User: The target is the Maintenance of Photosystem II under High light 2 C-terminal domain-containing protein, from Mesangiospermae.

Target sequence: MVWKQHIAMPLQRYSRQDDDEELLERVKKDRKKRLEREGVINSSNKETGYLQDLVYKLSKVGQAIDDEDLAMAGSVLGSSTDADWVQKANSAFSKLTSSPEEKSEVDSFNLSLASLISSVTQKDVKASKTAFVSSAIAFEKWVSLAGLSSRLKGL

Starting minibinder: NIAFIFVNMMADVLDSDKSMLKTFIRALISMMKRRNPDKYEEVEEIERKLDKNGGSFSKKELKKMFKKLKKMFKKILENQ

Modelled complex:
């Protein structure tokens, strides 16, 4: 950019035109990104369904832990993260994650979910509450970052 | 509603250390800002105070801040 070569001439007019053109291009790029994101979300009804099921399972687990009924919580969670509902949730995470920040929250969620299953299996009420809170925080933040807050009920 | 369960369960772990309490408070602030634009500025001011003075708050002060935010959030959830 040769901005300074034009200081003695109507460089401000060149500068204003260049700034306007950069602003317009940024607006077009931002609009394109929004439209592309809406398209991915709109074509992801199956994956959104998996996430909705995850919300319902977390809700049941959370209520059970709050009641200190860890047998019920364990019944809903299963014995490991290999469960079908977890694999389906992670396929949704994979399709709908588009940034390092989102990936970080998915990783945090999966780590805390493993801790939750372990704590519930061990009948450790306090560890189960802490792991549930950590899982819910990571998931809620991921949903917000991914632009899915209006798509999921019960969150 | 996960948000309601989350808020109730956080009260059960308020004996957690200050670092965990700050994490819970920040999560609560985030959920409130997303759900209620009418209270956005009030909640954001609380967040700014936490960011500026976070290391200087006592555990008792953090618990008081959490209880205030919990009451506000519970009202937001009841209006949905």
């Amino acid at each position: 950019m040769v901005w300074k070569q034009h200081i003695a001439m109507p460089l401000q007019r060149y500068s204003r035109q260049d700034d306007d053109e950069e602003l317009l291009e940024r607006v077009k790029k931002d609009r394109k990104k929004r439209l592309e994101r809406e398209g991915v979300i709109n074509s992801s009804n199956k994956e959104t369904g998996y996430l909705q099921d995850l919300v319902y399972k977390l809700s049941k687990v959370g209520q059970a832990i709050d009641d200190e009924d860890l047998a019920m919580a364990g019944s809903v969670l299963g014995s490991s993260t290999d469960a079908d509902w977890v694999q389906k949730a992670n396929s949704a995470f994979s399709k709908l994650t588009s940034s390092p920040e989102e990936k970080s929250e998915v990783d945090s969620f999966n780590l805390s979910l493993a801790s939750l299953i372990s704590s519930v299996t061990q009948k450790d009420v306090k560890a189960s509450k802490t792991a549930f809170v950590s899982s819910a925080i990571a998931f809620e933040k991921w949903v917000s970052l991914a632009g899915l807050s209006s798509r999921l009920k019960g969150l | 509603n996960i948000a309601f369960i989350f808020v109730n369960m956080m009260a059960d772990v308020l004996d957690s250390d200050k670092s965990m309490l700050k994490t819970f408070i920040r999560a609560l602030i985030s959920m409130m800002k997303r759900r209620n634009p009418d209270k956005y500025e009030e909640v954001e001011e609380i967040e700014r105070k936490l960011d500026k003075n976070g290391g200087s708050f006592s555990k008792k002060e953090l618990k008081k801040m959490f209880k205030k935010l919990k009451k506000m959030f519970k009202k937001i959830l009841e209006n949905q």

How does this design sit?

Expert: Structures are modelled rather than measured, and computation also judges whether each mutation improves, harms or maintains binding. The binder's first helix lays Ile2, Ile5, Phe6 and Met9 along a surface that includes target Leu58, Gly62, Phe132 and Val133, while binder Asp12 forms a salt bridge with target Lys129. From its second helix, Phe24 and Ala27 cover target Ile137, Met31 and Arg34 meet target Glu140, and Arg35 hydrogen-bonds to the backbone of target Leu155.

User: What does Ala27Ile + Met31Tyr do in the binder?

Expert: It is predicted to weaken binding, so the start remains the baseline. The larger side chains still meet target Ile137 and Glu140 respectively, gaining no partners, while binder Met9 loses target Val133. The extra bulk may disturb how the helices sit.

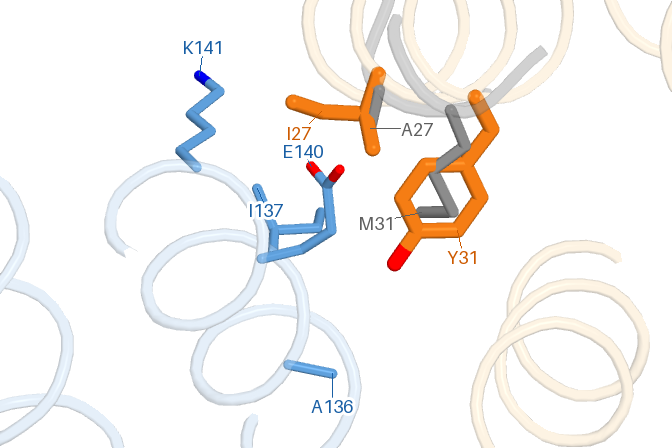
Ala27Ile + Met31Tyr near target Ile137 and Glu140, with old side chains gray, new ones orange and target residues blue. Dashes in these pictures mark polar contacts in a single prediction; the discussion ignores those that don't recur across predictions.

User: And Asn1Ser + Met9Val?

Expert: This design ranks higher and becomes the baseline. Binder Val9 gives up target Gly62 and Ile65 but keeps Asp66, Lys129, Phe132 and Val133, and position 1 stays peripheral. Binder Phe6 gains target Ala136, while Ile2 leaves target Val55 and Ser59. Compact valine may fit more easily than flexible methionine, though neither mutation is tested alone.

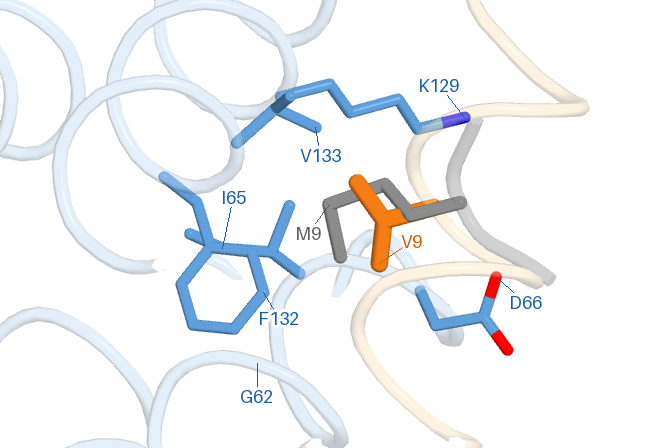
Met9Val among target Asp66, Lys129, Phe132 and Val133.

User: How about Asp12Leu?

Expert: The calculation strongly disfavors it. Leucine rests against target Asp66 and removes a like-charge pairing there, but sacrifices the salt bridge to target Lys129. The binder shifts, and its Ile2 and Ile5 lose contacts, suggesting that the bridge helps position the helix.

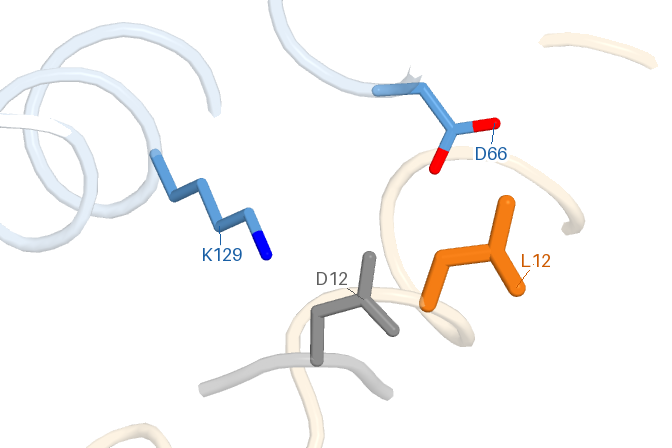
Asp12Leu beside target Asp66 and Lys129.

User: What happens with Ala3Asp + Phe24Trp + Ala27Thr?

Expert: It ranks far lower. Binder Asp3 touches target Leu155 but lacks alanine's backbone hydrogen bond to it. Trp24 keeps phenylalanine's partners, target Val133 and Ile137, whereas the more polar Thr27 only grazes Ile137. Either loss could contribute.

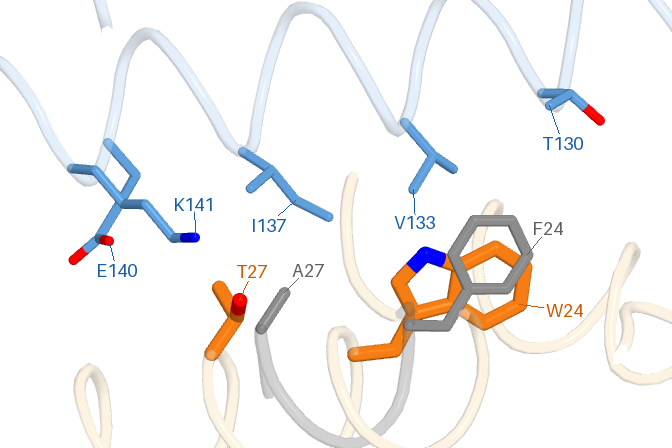
Phe24Trp and Ala27Thr near target Val133, Ile137 and Glu140.

User: And Ser1Asn + Ile2Lys?

Expert: Binding is predicted to weaken greatly. Binder Ile2 lay against target Leu58 and Leu155, with a backbone hydrogen bond to target Gly154. Lysine trades all that for target Ser59, and Asn1 finds no lasting partner. Binder Ile5 and Met31 also lose contacts. A charge probably suits this hydrophobic spot poorly.

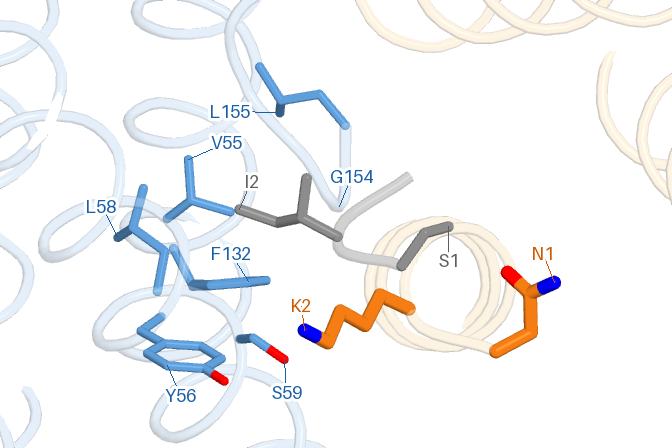
Ser1Asn + Ile2Lys near target Leu58, Ser59, Gly154 and Leu155.

User: What about Ser1Ala + Ala3Asp?

Expert: The pair is predicted to be very damaging. Binder position 1 remains marginal, while position 3 again loses its backbone hydrogen bond to target Leu155. Both designs containing Asp3 fare badly, perhaps because its negative charge sits near the target's C-terminus, but neither isolates it.

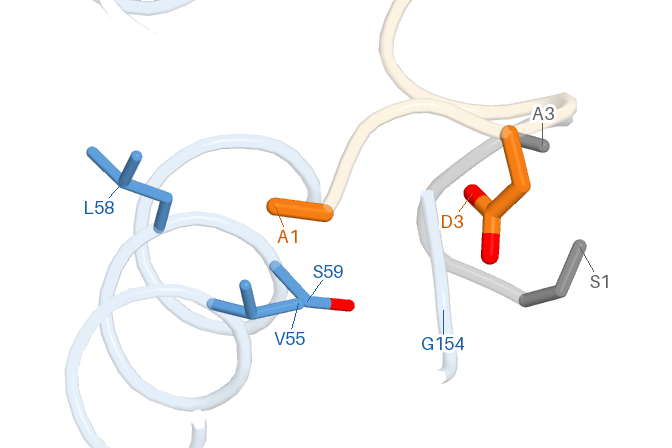
Ser1Ala + Ala3Asp near target Ser59 and Gly154, with the old binder laid onto the new pose.

User: How does Asp15Leu fare?

Expert: It ranks lower. Aspartate in this binder loop forms a salt bridge with target Lys126, which leucine merely brushes. Losing the charge pair is the likely cost.

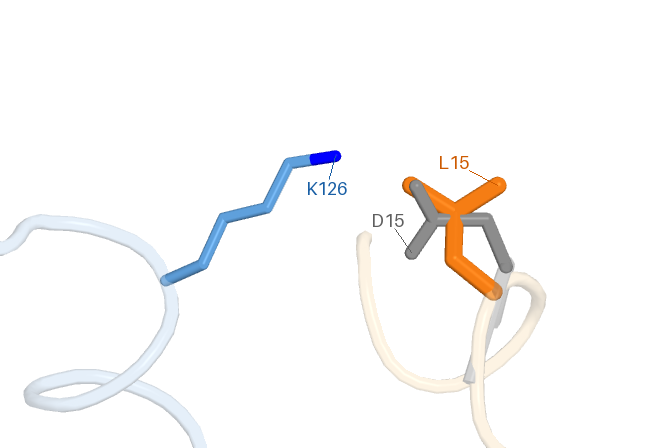
Asp15Leu beside target Lys126.

User: And Arg35Tyr?

Expert: This is disfavored by the calculation. Both residues hydrogen-bond to the backbone of target Leu155, so the contacts do not explain the drop.

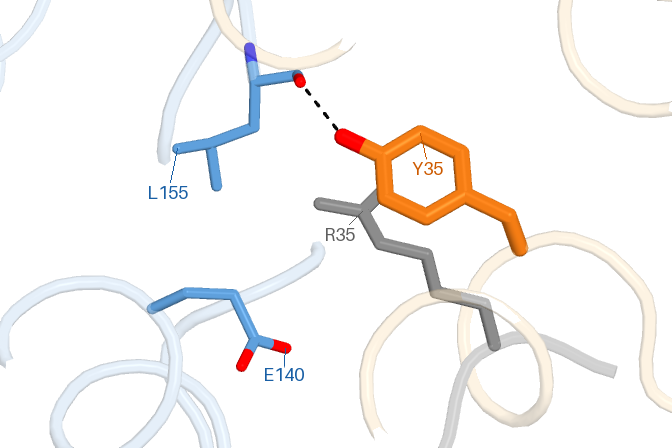
Arg35Tyr near target Glu140 and Leu155.

User: What comes of Ile5Met + Phe24Ala + Met31Lys?

Expert: Much weaker binding is predicted. Binder position 5 loses target Ser59, and Ala24 largely uncovers target Val133 and Ile137, although binder Met20 and Thr23 pick up contacts there. Lys31 adds a salt bridge to target Glu140, but binder Asp15 loses its own. Removing the aromatic ring is one plausible cause among several.

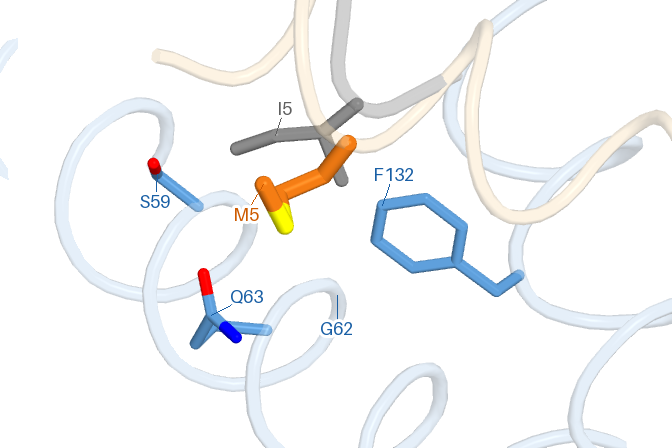
Ile5Met among target Ser59, Gly62, Gln63 and Phe132.

User: And Ile2Val + Met10His?

Expert: It ranks far below the baseline. The shorter Val2 keeps target Gly154 and Leu155 but no longer reaches Leu58. His10 scarcely meets target Val133, where methionine rested, and binder Phe6 and Val13 lose contacts too. Thinner hydrophobic coverage may be responsible.

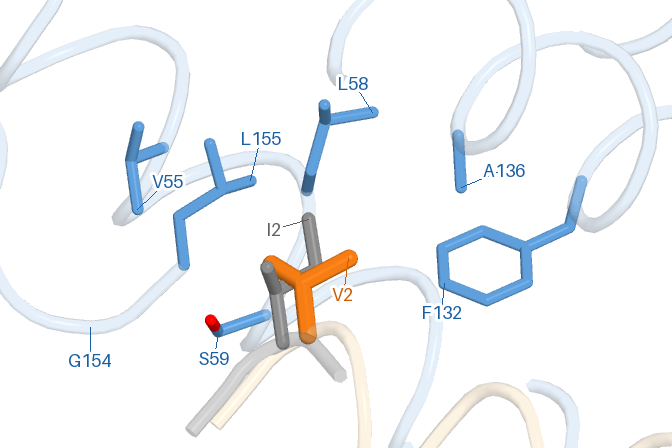
Ile2Val near target Leu58, Gly154 and Leu155.

User: What does Ser30Glu do?

Expert: It is predicted to strengthen binding greatly and joins the baseline. Neither serine nor glutamate holds a stable contact with the target. Binder Ile2 exchanges target Leu155 for Val55 and Ser59, and Phe6 loses target Ala136, which hardly explains the gain. Longer-range attraction to target Lys141 or a steadier binder helix is possible.

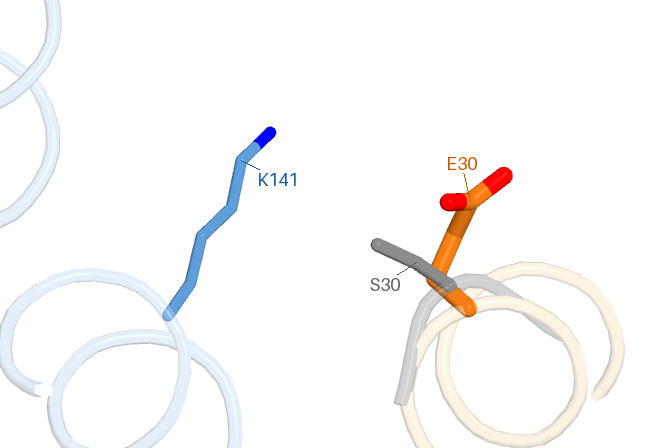
Ser30Glu with target Lys141.

User: How about Ile2Leu + Thr23Val?

Expert: The pair is predicted to be tolerated, ranking about level, so the baseline stays. Binder Leu2 moves from target Val55 and Ser59 to Leu58, Phe132, Phe139 and Leu155, keeping the backbone bond to Gly154. Binder position 23 has no regular partner either way.

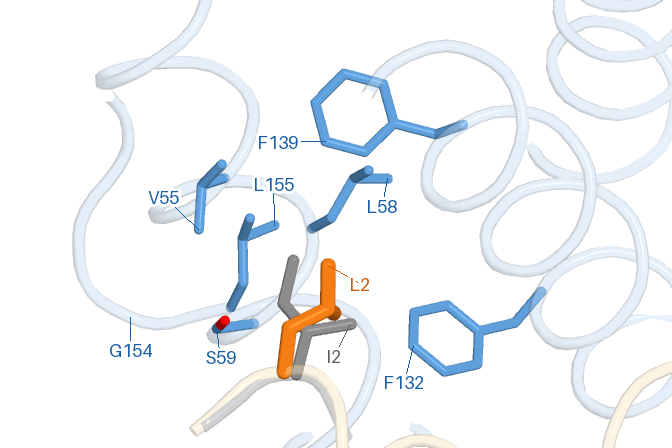
Ile2Leu among target Leu58, Phe132, Phe139 and Leu155.

User: And Ile2Leu alone?

Expert: It also ranks about the same and is not carried forward. Leucine enters the same hydrophobic cluster, and binder Phe6 regains target Ala136, as it does with the pair. A wider set of contacts brings no predicted advantage here.

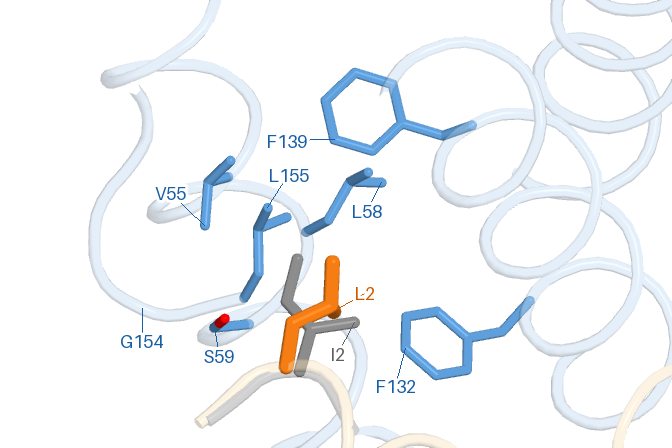
Ile2Leu near target Val55, Leu58, Ser59 and Phe132.

User: What about Ser1Phe + Ile5Val?

Expert: This design is heavily disfavored by the calculation. Binder Phe1 settles against target Gly154 and adds a backbone hydrogen bond, where serine only skimmed. Val5 keeps target Gly62, Gln63 and Phe132 but loses Ser59, as Met5 did. Isoleucine's shape may matter, though both replacements come with other mutations.

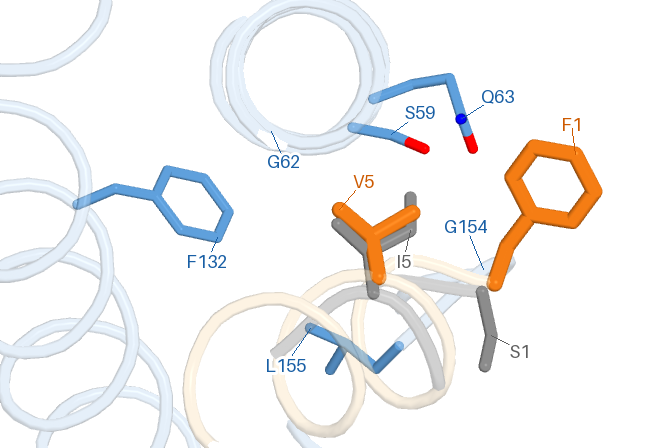
Ser1Phe + Ile5Val near target Ser59, Gly62, Phe132 and Gly154.

User: And Asp15Asn + Arg34Met + Arg35Met?

Expert: It is predicted to weaken binding. The salt bridges from binder Asp15 to target Lys126 and from Arg34 to target Glu140 disappear, as does Arg35's hydrogen bond to target Leu155. Met34 lies along target Glu140, Lys141 and Ser144, which apparently does not compensate.

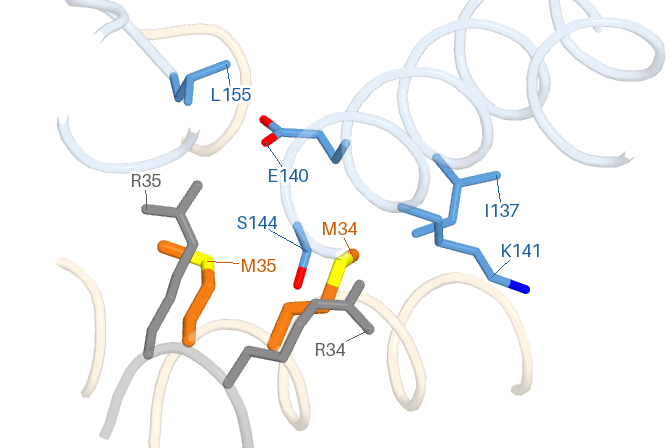
Arg34Met and Arg35Met near target Glu140, Lys141, Ser144 and Leu155.

User: How does Ile2Leu + Asn8Ala + Met20Gln fare?

Expert: The calculation favors it, making it the baseline. Binder Leu2 again reaches target Leu58, Phe132, Phe139 and Leu155. Ala8, like asparagine, only grazes target Asp66, and Gln20 loosens methionine's contact with target Thr130. Since Ile2Leu alone is neutral, the gain probably needs at least one of the other mutations. The contacts do not explain it, though alanine generally stabilizes helices.

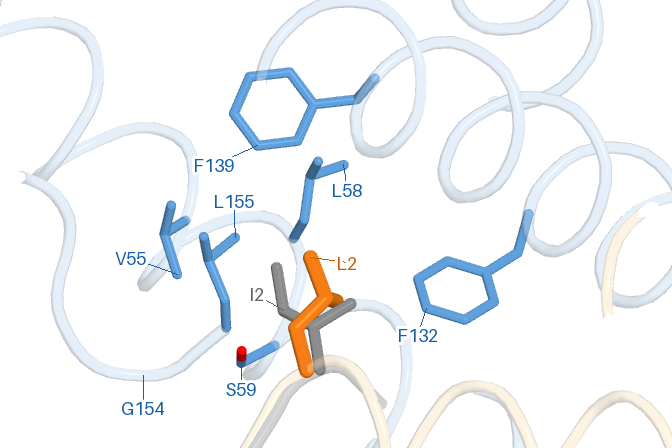
Ile2Leu beside target Leu58, Phe132, Phe139 and Gly154.

User: Which design is best overall?

Expert: That latest one, which ranks far above the start and carries Asn1Ser + Ile2Leu + Asn8Ala + Met9Val + Met20Gln + Ser30Glu.

Final sequence: SLAFIFVAVMADVLDSDKSQLKTFIRALIEMMKRRNPDKYEEVEEIERKLDKNGGSFSKKELKKMFKKLKKMFKKILENQ

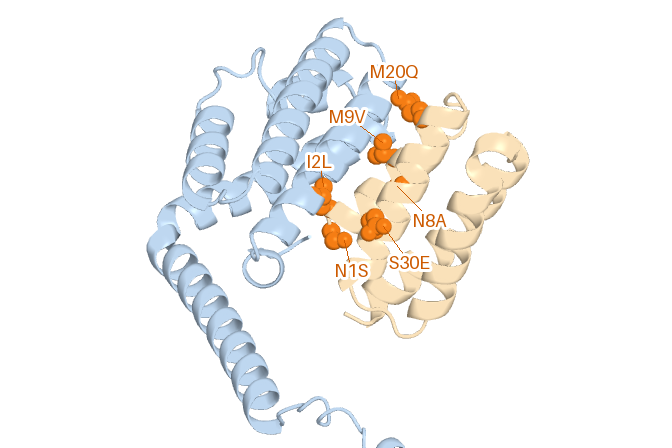
The final complex, with the target pale blue, the binder pale orange and side chains that differ from the start as orange spheres.

User: What does this target want from a binder?

Expert: The predictions favor a hydrophobic center: isoleucine or leucine at binder position 2, with Ile5, Phe6, Val9, Phe24 and a small Ala27, covering the surface around target Leu58, Phe132, Val133 and Ile137. Backbone hydrogen bonds tie binder positions 2 and 3 to target Gly154 and Leu155.

Around that center they favor complementary charges, with binder Asp12, Asp15 and Arg34 facing target Lys129, Lys126 and Glu140 respectively. They also prefer arginine at binder position 35 and, despite its lack of steady contact, glutamate at 30.

They disfavor removing those salt bridges, especially Asp12's. With less certainty, because the mutations come in groups, they argue against lysine or valine at binder position 2, aspartate at 3, methionine or valine at 5, histidine at 10, alanine at 24 and larger side chains at 27.